User: The target is bacterial SsrA-binding protein.

Target sequence: MNREKKNAGSVIASNRRARFDYVFDEEHEAGIVLTGSEVKSLRAGQVQLREAYGLVRRGEVWLVGMHIAPYEMARHGGHEAKRERKLLLHGREIERITRRVQERGLTIVPIKMYWKNGRVKVLIGIGRGARRYDKRQKLKAREMEREARRAMSDRGRSR

Starting minibinder sequence: SERLKALRKELARLSILKFLNYYKFVEATKAIADKYIKKLGEAEAAGASQEEMDRLYDQAEAEFEKAERKYRKMLKKLEGEEAATRALM

Structure prediction before any mutation:
Amino acid sequence: MNREKKNAGSVIASNRRARFDYVFDEEHEAGIVLTGSEVKSLRAGQVQLREAYGLVRRGEVWLVGMHIAPYEMARHGGHEAKRERKLLLHGREIERITRRVQERGLTIVPIKMYWKNGRVKVLIGIGRGARRYDKRQKLKAREMEREARRAMSDRGRSR
Amino acid sequence: SERLKALRKELARLSILKFLNYYKFVEATKAIADKYIKKLGEAEAAGASQEEMDRLYDQAEAEFEKAERKYRKMLKKLEGEEAATRALM
């Protein structure tokens, strides 16, 4: 098996619009709490990420709106397709994400879902809408670039 | 003291560089998105196969990941310089 085939086989689903619709300030790899029937549906690739997003509730990050199709062979209570699912993150990561969401209004977006060492992982991005154009940030960047140039010129001159 | 003034000036310079690194990353991400929105639209209008559309999405993802790695590499460098500067204070 070549590396490309193996990598393609490890990806369960991608939210292909995520990086087009958002600029992510940070990305985090999270675990996810799943039922056995959900795991079986994921092995069949029966998941949709496009409408999913993350929420912070009571010190945890939850993935909402993710659709995992019911597993047809489940005989004793499958799962709700759009059940809210807890993400598994380090406490430090949860604190950082919480601050970003609460203080800066950033959105938690699932970017992709994949197998890693036999476990399901979700890459989440913390970001803002890509069409959010901020003239102040553009002006600020030009101003700071001029300041950096002046500082470099002064250093080269005051030897 | 003159030494502390120099160290504070260095921290201010590093703060500027961190912002410029972030802004450059944001602009790169927007440029990648614009590029591939156009490519995907043109391919769809030309009747591209699903395989060709998938290939374009994979290319976009690779470019986004490269921009993110470049951003994080520089950010890690600047944060290290910042920590070293603060340790001298």

All structures and binding effects discussed here are predicted rather than measured.

What does the binder edit A33V do in the first trial?

Reply: A33, in the binder's first helix, rests against target F20. The edit is expected to hurt, so the starting design remains the parent sequence. Valine still meets F20, but its branched side chain probably fits less comfortably than alanine's methyl group.

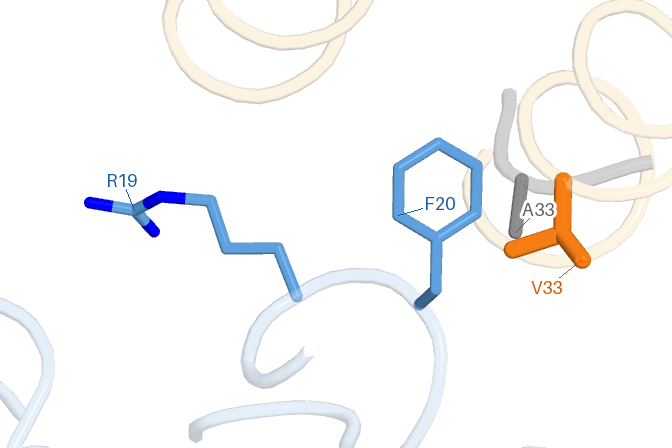
A33V beside target R19 and F20, with the old side chain gray, the new one orange and target residues blue. Only one of the repeated predictions is pictured each time, with dashes for its possible hydrogen bonds; only those that persist from model to model count as bonds in the text.

User: What about A60L?

Reply: A60 meets target F20 from the second helix. The variant is expected to be a far weaker binder and is dropped. No reliable bound arrangement emerges, so the reason is an inference: leucine may be too bulky to let the helix close against the ring.

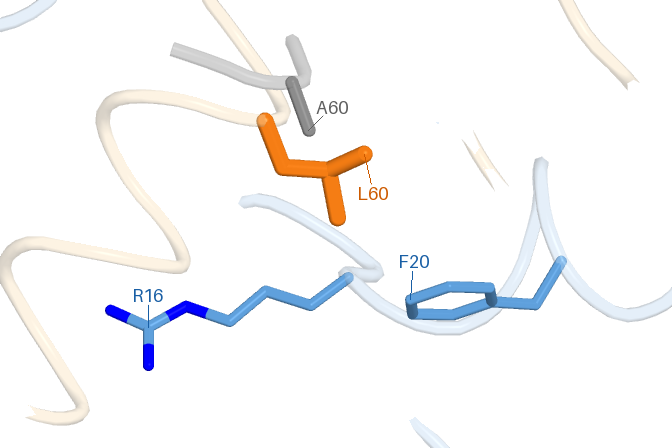
A60L with target R16 and F20.

User: How does F25Y fare?

Reply: F25, in the first helix, only grazes target F24. This edit is expected to help, and it enters the parent sequence. Tyrosine settles against target V23, although binder R72 loses its hydrogen bond to the backbone of target D25. Better seating of the ring plausibly outweighs that loss.

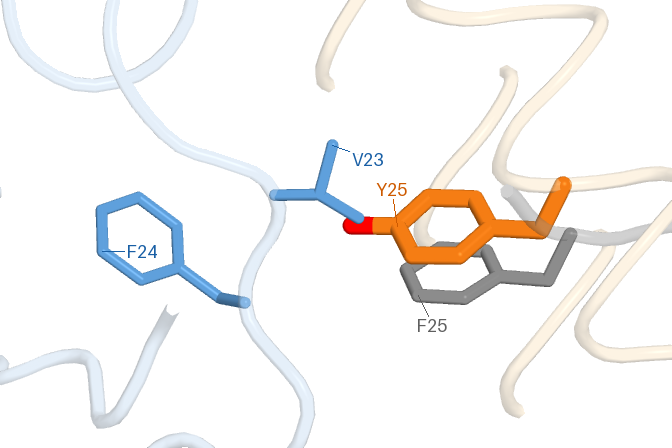
F25Y next to target V23 and F24.

User: What happens with F64I?

Reply: F64, in the second helix, lies against target R19 and F20. A weaker binder is expected, so phenylalanine stays. Isoleucine merely brushes R19 and loses F20. Binder T29, K30 and L40 pick up contacts with target V23, A130 and F20 respectively, but these apparently cannot replace the broad aromatic face.

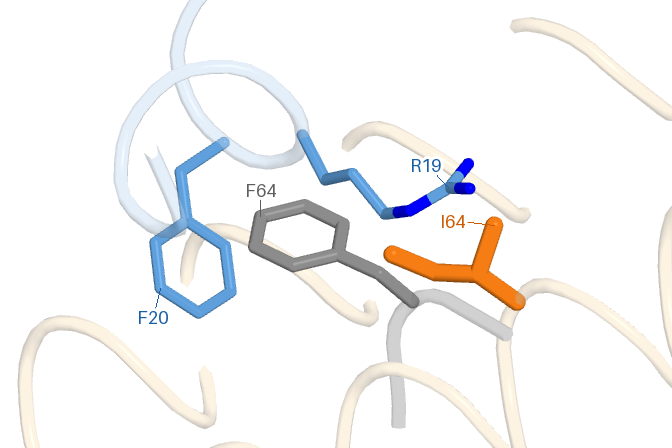
F64I with target R19 and F20.

User: And I37E?

Reply: I37, in the first helix, leans on target F20. The variant is expected to be a stronger binder, and I37E joins F25Y in the parent sequence. Glutamate keeps the F20 contact and forms a salt bridge with target R17, while binder L40 also reaches F20. Its methylene groups likely do some of isoleucine's job while its charged tip pairs with the arginine.

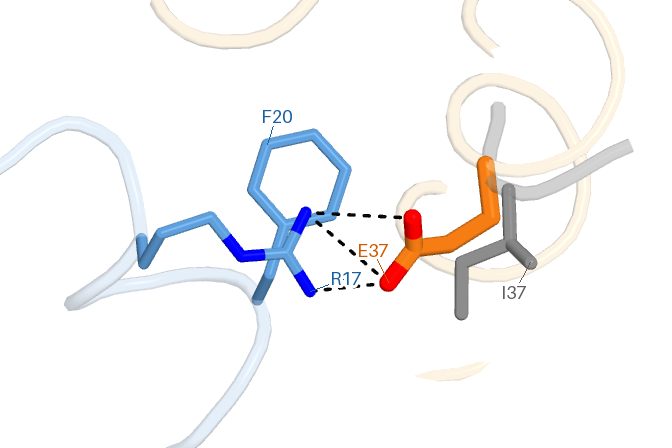
I37E beside target R17 and F20.

User: What does F64A do on that background?

Reply: It removes the ring that covers target R19 and F20. This is expected to hurt greatly and is not kept. Alanine still touches both, presumably over much less surface. Binder F19 and T29 gain contacts, but binder Y22 loses its hydrogen bond to target D25, and binder K30 and E37 come away from target Y133 and F20 respectively. That suggests the ring also helps position the binder.

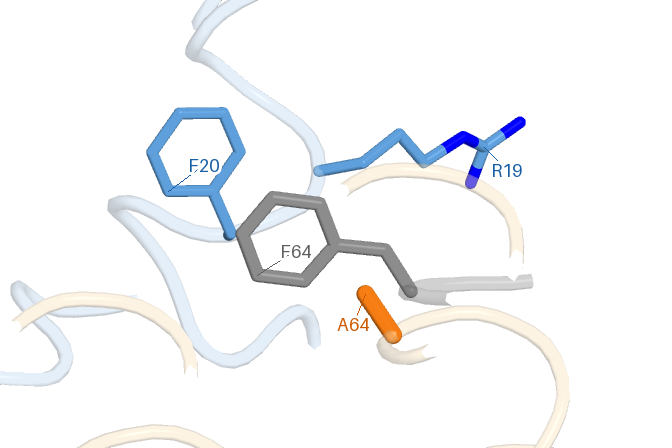
F64A with target R19 and F20.

User: How does the D58E trial go?

Reply: D58, in the second helix, has no consistent contact with the target. Predicted binding is about the same, and the parent sequence stands. Glutamate finds no steady partner either, so the extra length probably just extends into solvent.

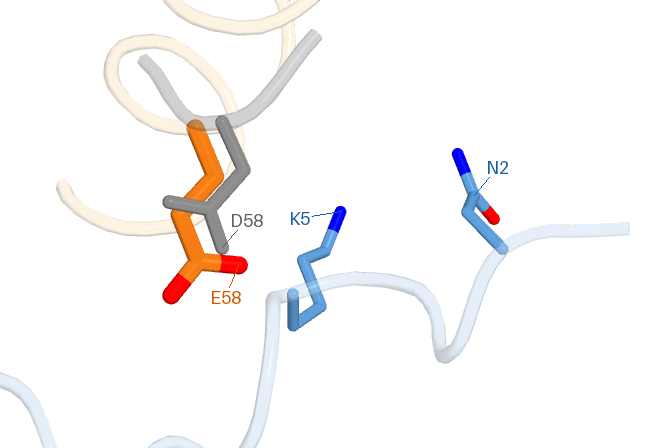
D58E with target N2 and K5.

User: What about F64E?

Reply: Here an acid replaces the ring lying on target R19 and F20. A much weaker binder is expected, and the edit is discarded. The complex is too uncertain to assign contacts. Glutamate could in principle pair with R19, but the three replacements together suggest that this position needs a large, flat, nonpolar surface.

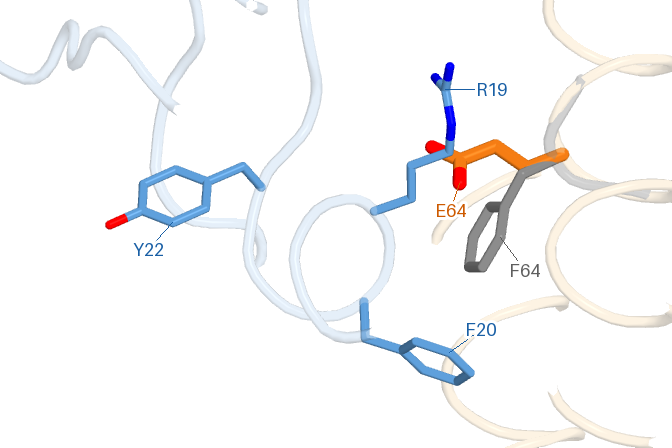
F64E laid onto the parent sequence's pose, with target R19, F20 and Y22.

User: And E51D?

Reply: E51 sits early in the second helix, without a regular target partner. The edit is expected to make little difference and is left out. Aspartate also makes no lasting contact, as seems natural for a conservative swap away from the interface.

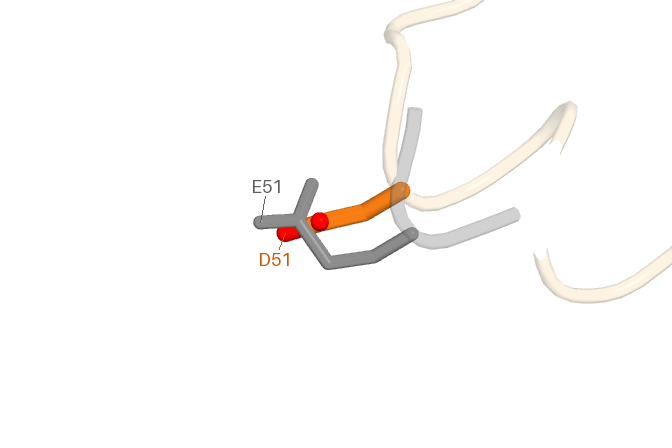
E51D, with no target residue near enough to draw.

User: What comes of A33L?

Reply: This replaces the binder methyl group that sits against target F20. It is expected to hurt severely, so alanine remains. No dependable binding geometry is predicted. With valine unfavorable and the larger leucine more so, the likely explanation is a lack of room beside F20.

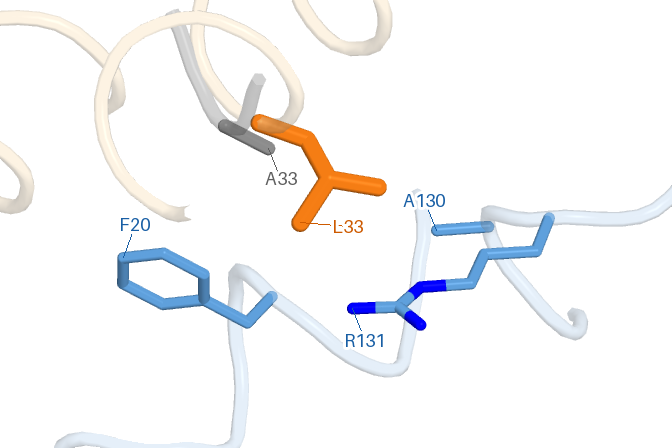
A33L with target F20, A130 and R131.

User: How about R13P?

Reply: R13, in the first helix, lies near target R155, another positive charge. Expected binding is essentially unchanged, and the edit is not carried forward. Proline has no steady target contact. Relief of repulsion might offset proline's tendency to disrupt helices, but the contacts do not settle this.

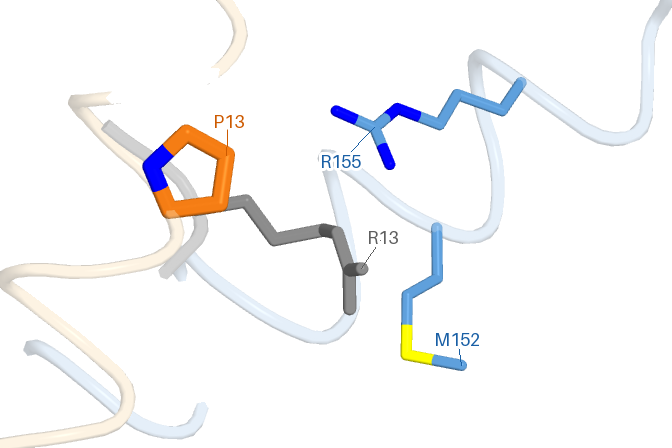
R13P with target M152 and R155.

User: What does T29E do?

Reply: T29, in the first helix, lightly touches target V23. The variant is expected to be a weaker binder, so threonine stays. Glutamate only skims target R19, Y22 and V23. Binder K30 trades its contact with target Y133 for a salt bridge to target D134, and binder E68 pairs with target R19. Those bridges may not repay the cost of placing an unpaired charge at the interface.

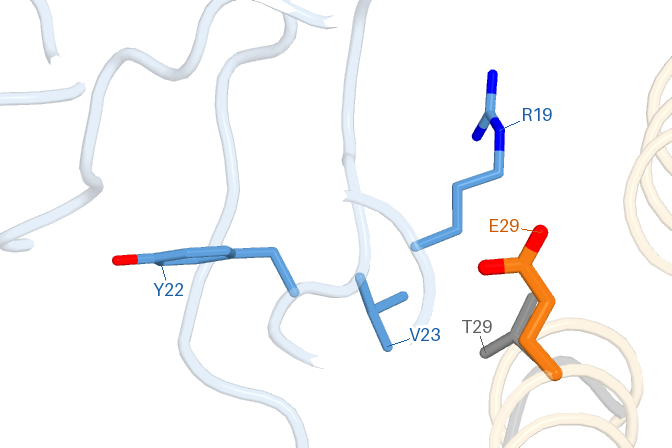
T29E beside target R19, Y22 and V23.

User: And K9R?

Reply: K9, in the first helix, forms a salt bridge with target D154. The edit is expected to be roughly neutral, and the parent sequence keeps lysine. Arginine holds no stable contact, and binder K30 leaves target Y133. Neither lost interaction therefore seems to contribute much.

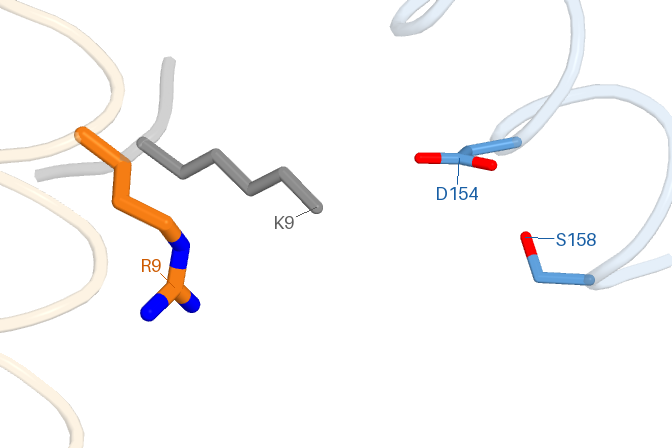
K9R with target D154 and S158.

User: What happens with E68F?

Reply: E68, in the second helix, puts its negative charge close to that of target E27. The edit is expected to help greatly and becomes part of the parent sequence. Phenylalanine lies against target E26 and E27. Binder E61 also nestles against target R19, though binder R72 now approaches the like charge of target R96. The gain probably combines removal of repulsion with packing on the glutamates' carbon stems, and this trial cannot separate the two.

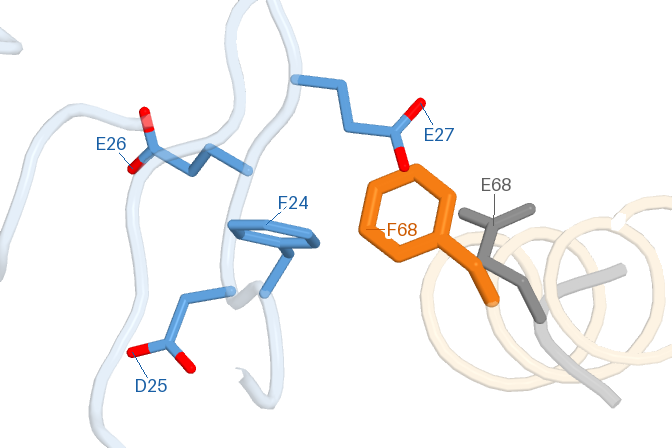
E68F alongside target F24, D25, E26 and E27.

User: How does A12R fare?

Reply: A12, in the first helix, makes no sustained target contact. Binding is expected to stay about level, so the edit is not adopted. Arginine just reaches target E147, probably too loosely for the opposite charges to matter.

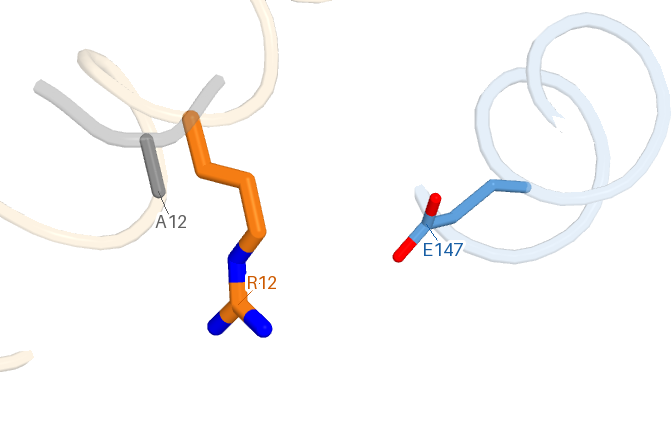
A12R near target E147.

User: Which design comes out best overall?

Reply: The one carrying F25Y+I37E+E68F, which is expected to be a far stronger binder than the starting design and has a confidently predicted interface.

Its sequence: SERLKALRKELARLSILKFLNYYKYVEATKAIADKYEKKLGEAEAAGASQEEMDRLYDQAEAEFEKAFRKYRKMLKKLEGEEAATRALM

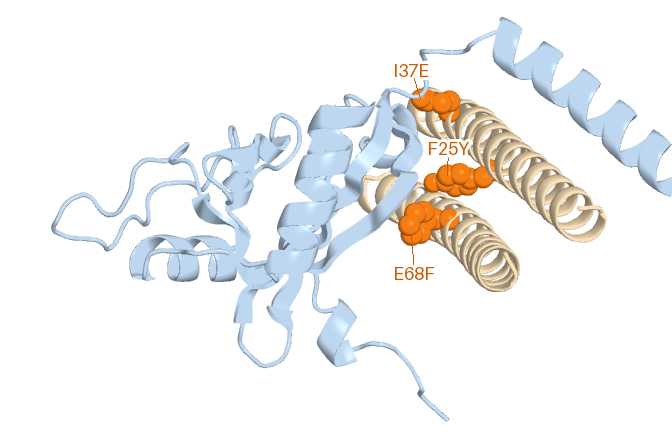
The whole complex, with the target pale blue, the binder pale orange and the F25Y+I37E+E68F side chains as orange spheres.

User: What does this target want from a binder?

Reply: The predictions favor a snug fit around target F20. Binder positions 33 and 60 do best as alanine among the residues tried, and position 64 as phenylalanine, spanning target R19 and F20. Binder Y36 and Y57 also surround F20, though no trial tests them.

Around this patch, acidic binder residues meet the target's basic ones: E37 with R17, D54 with R16, E61 with R19, and E65 with R19 and K112. Only E37 has direct support from an edit.

Along the target strand from V23 to E27, aromatic side chains are favored. Binder Y25 rests on target V23 and F24 and hydrogen bonds to the F24 backbone, while binder F68 covers target E26 and E27. Binder I16, F19, L20 and Y23, also untested, supply a largely nonpolar face for the target helix around A141 and M144.

The predictions argue against bulk at binder positions 33 and 60, loss of the ring at 64, and glutamate at 29 or 68. The edits tried at 9, 12, 13, 51 and 58 leave expected binding about where it was.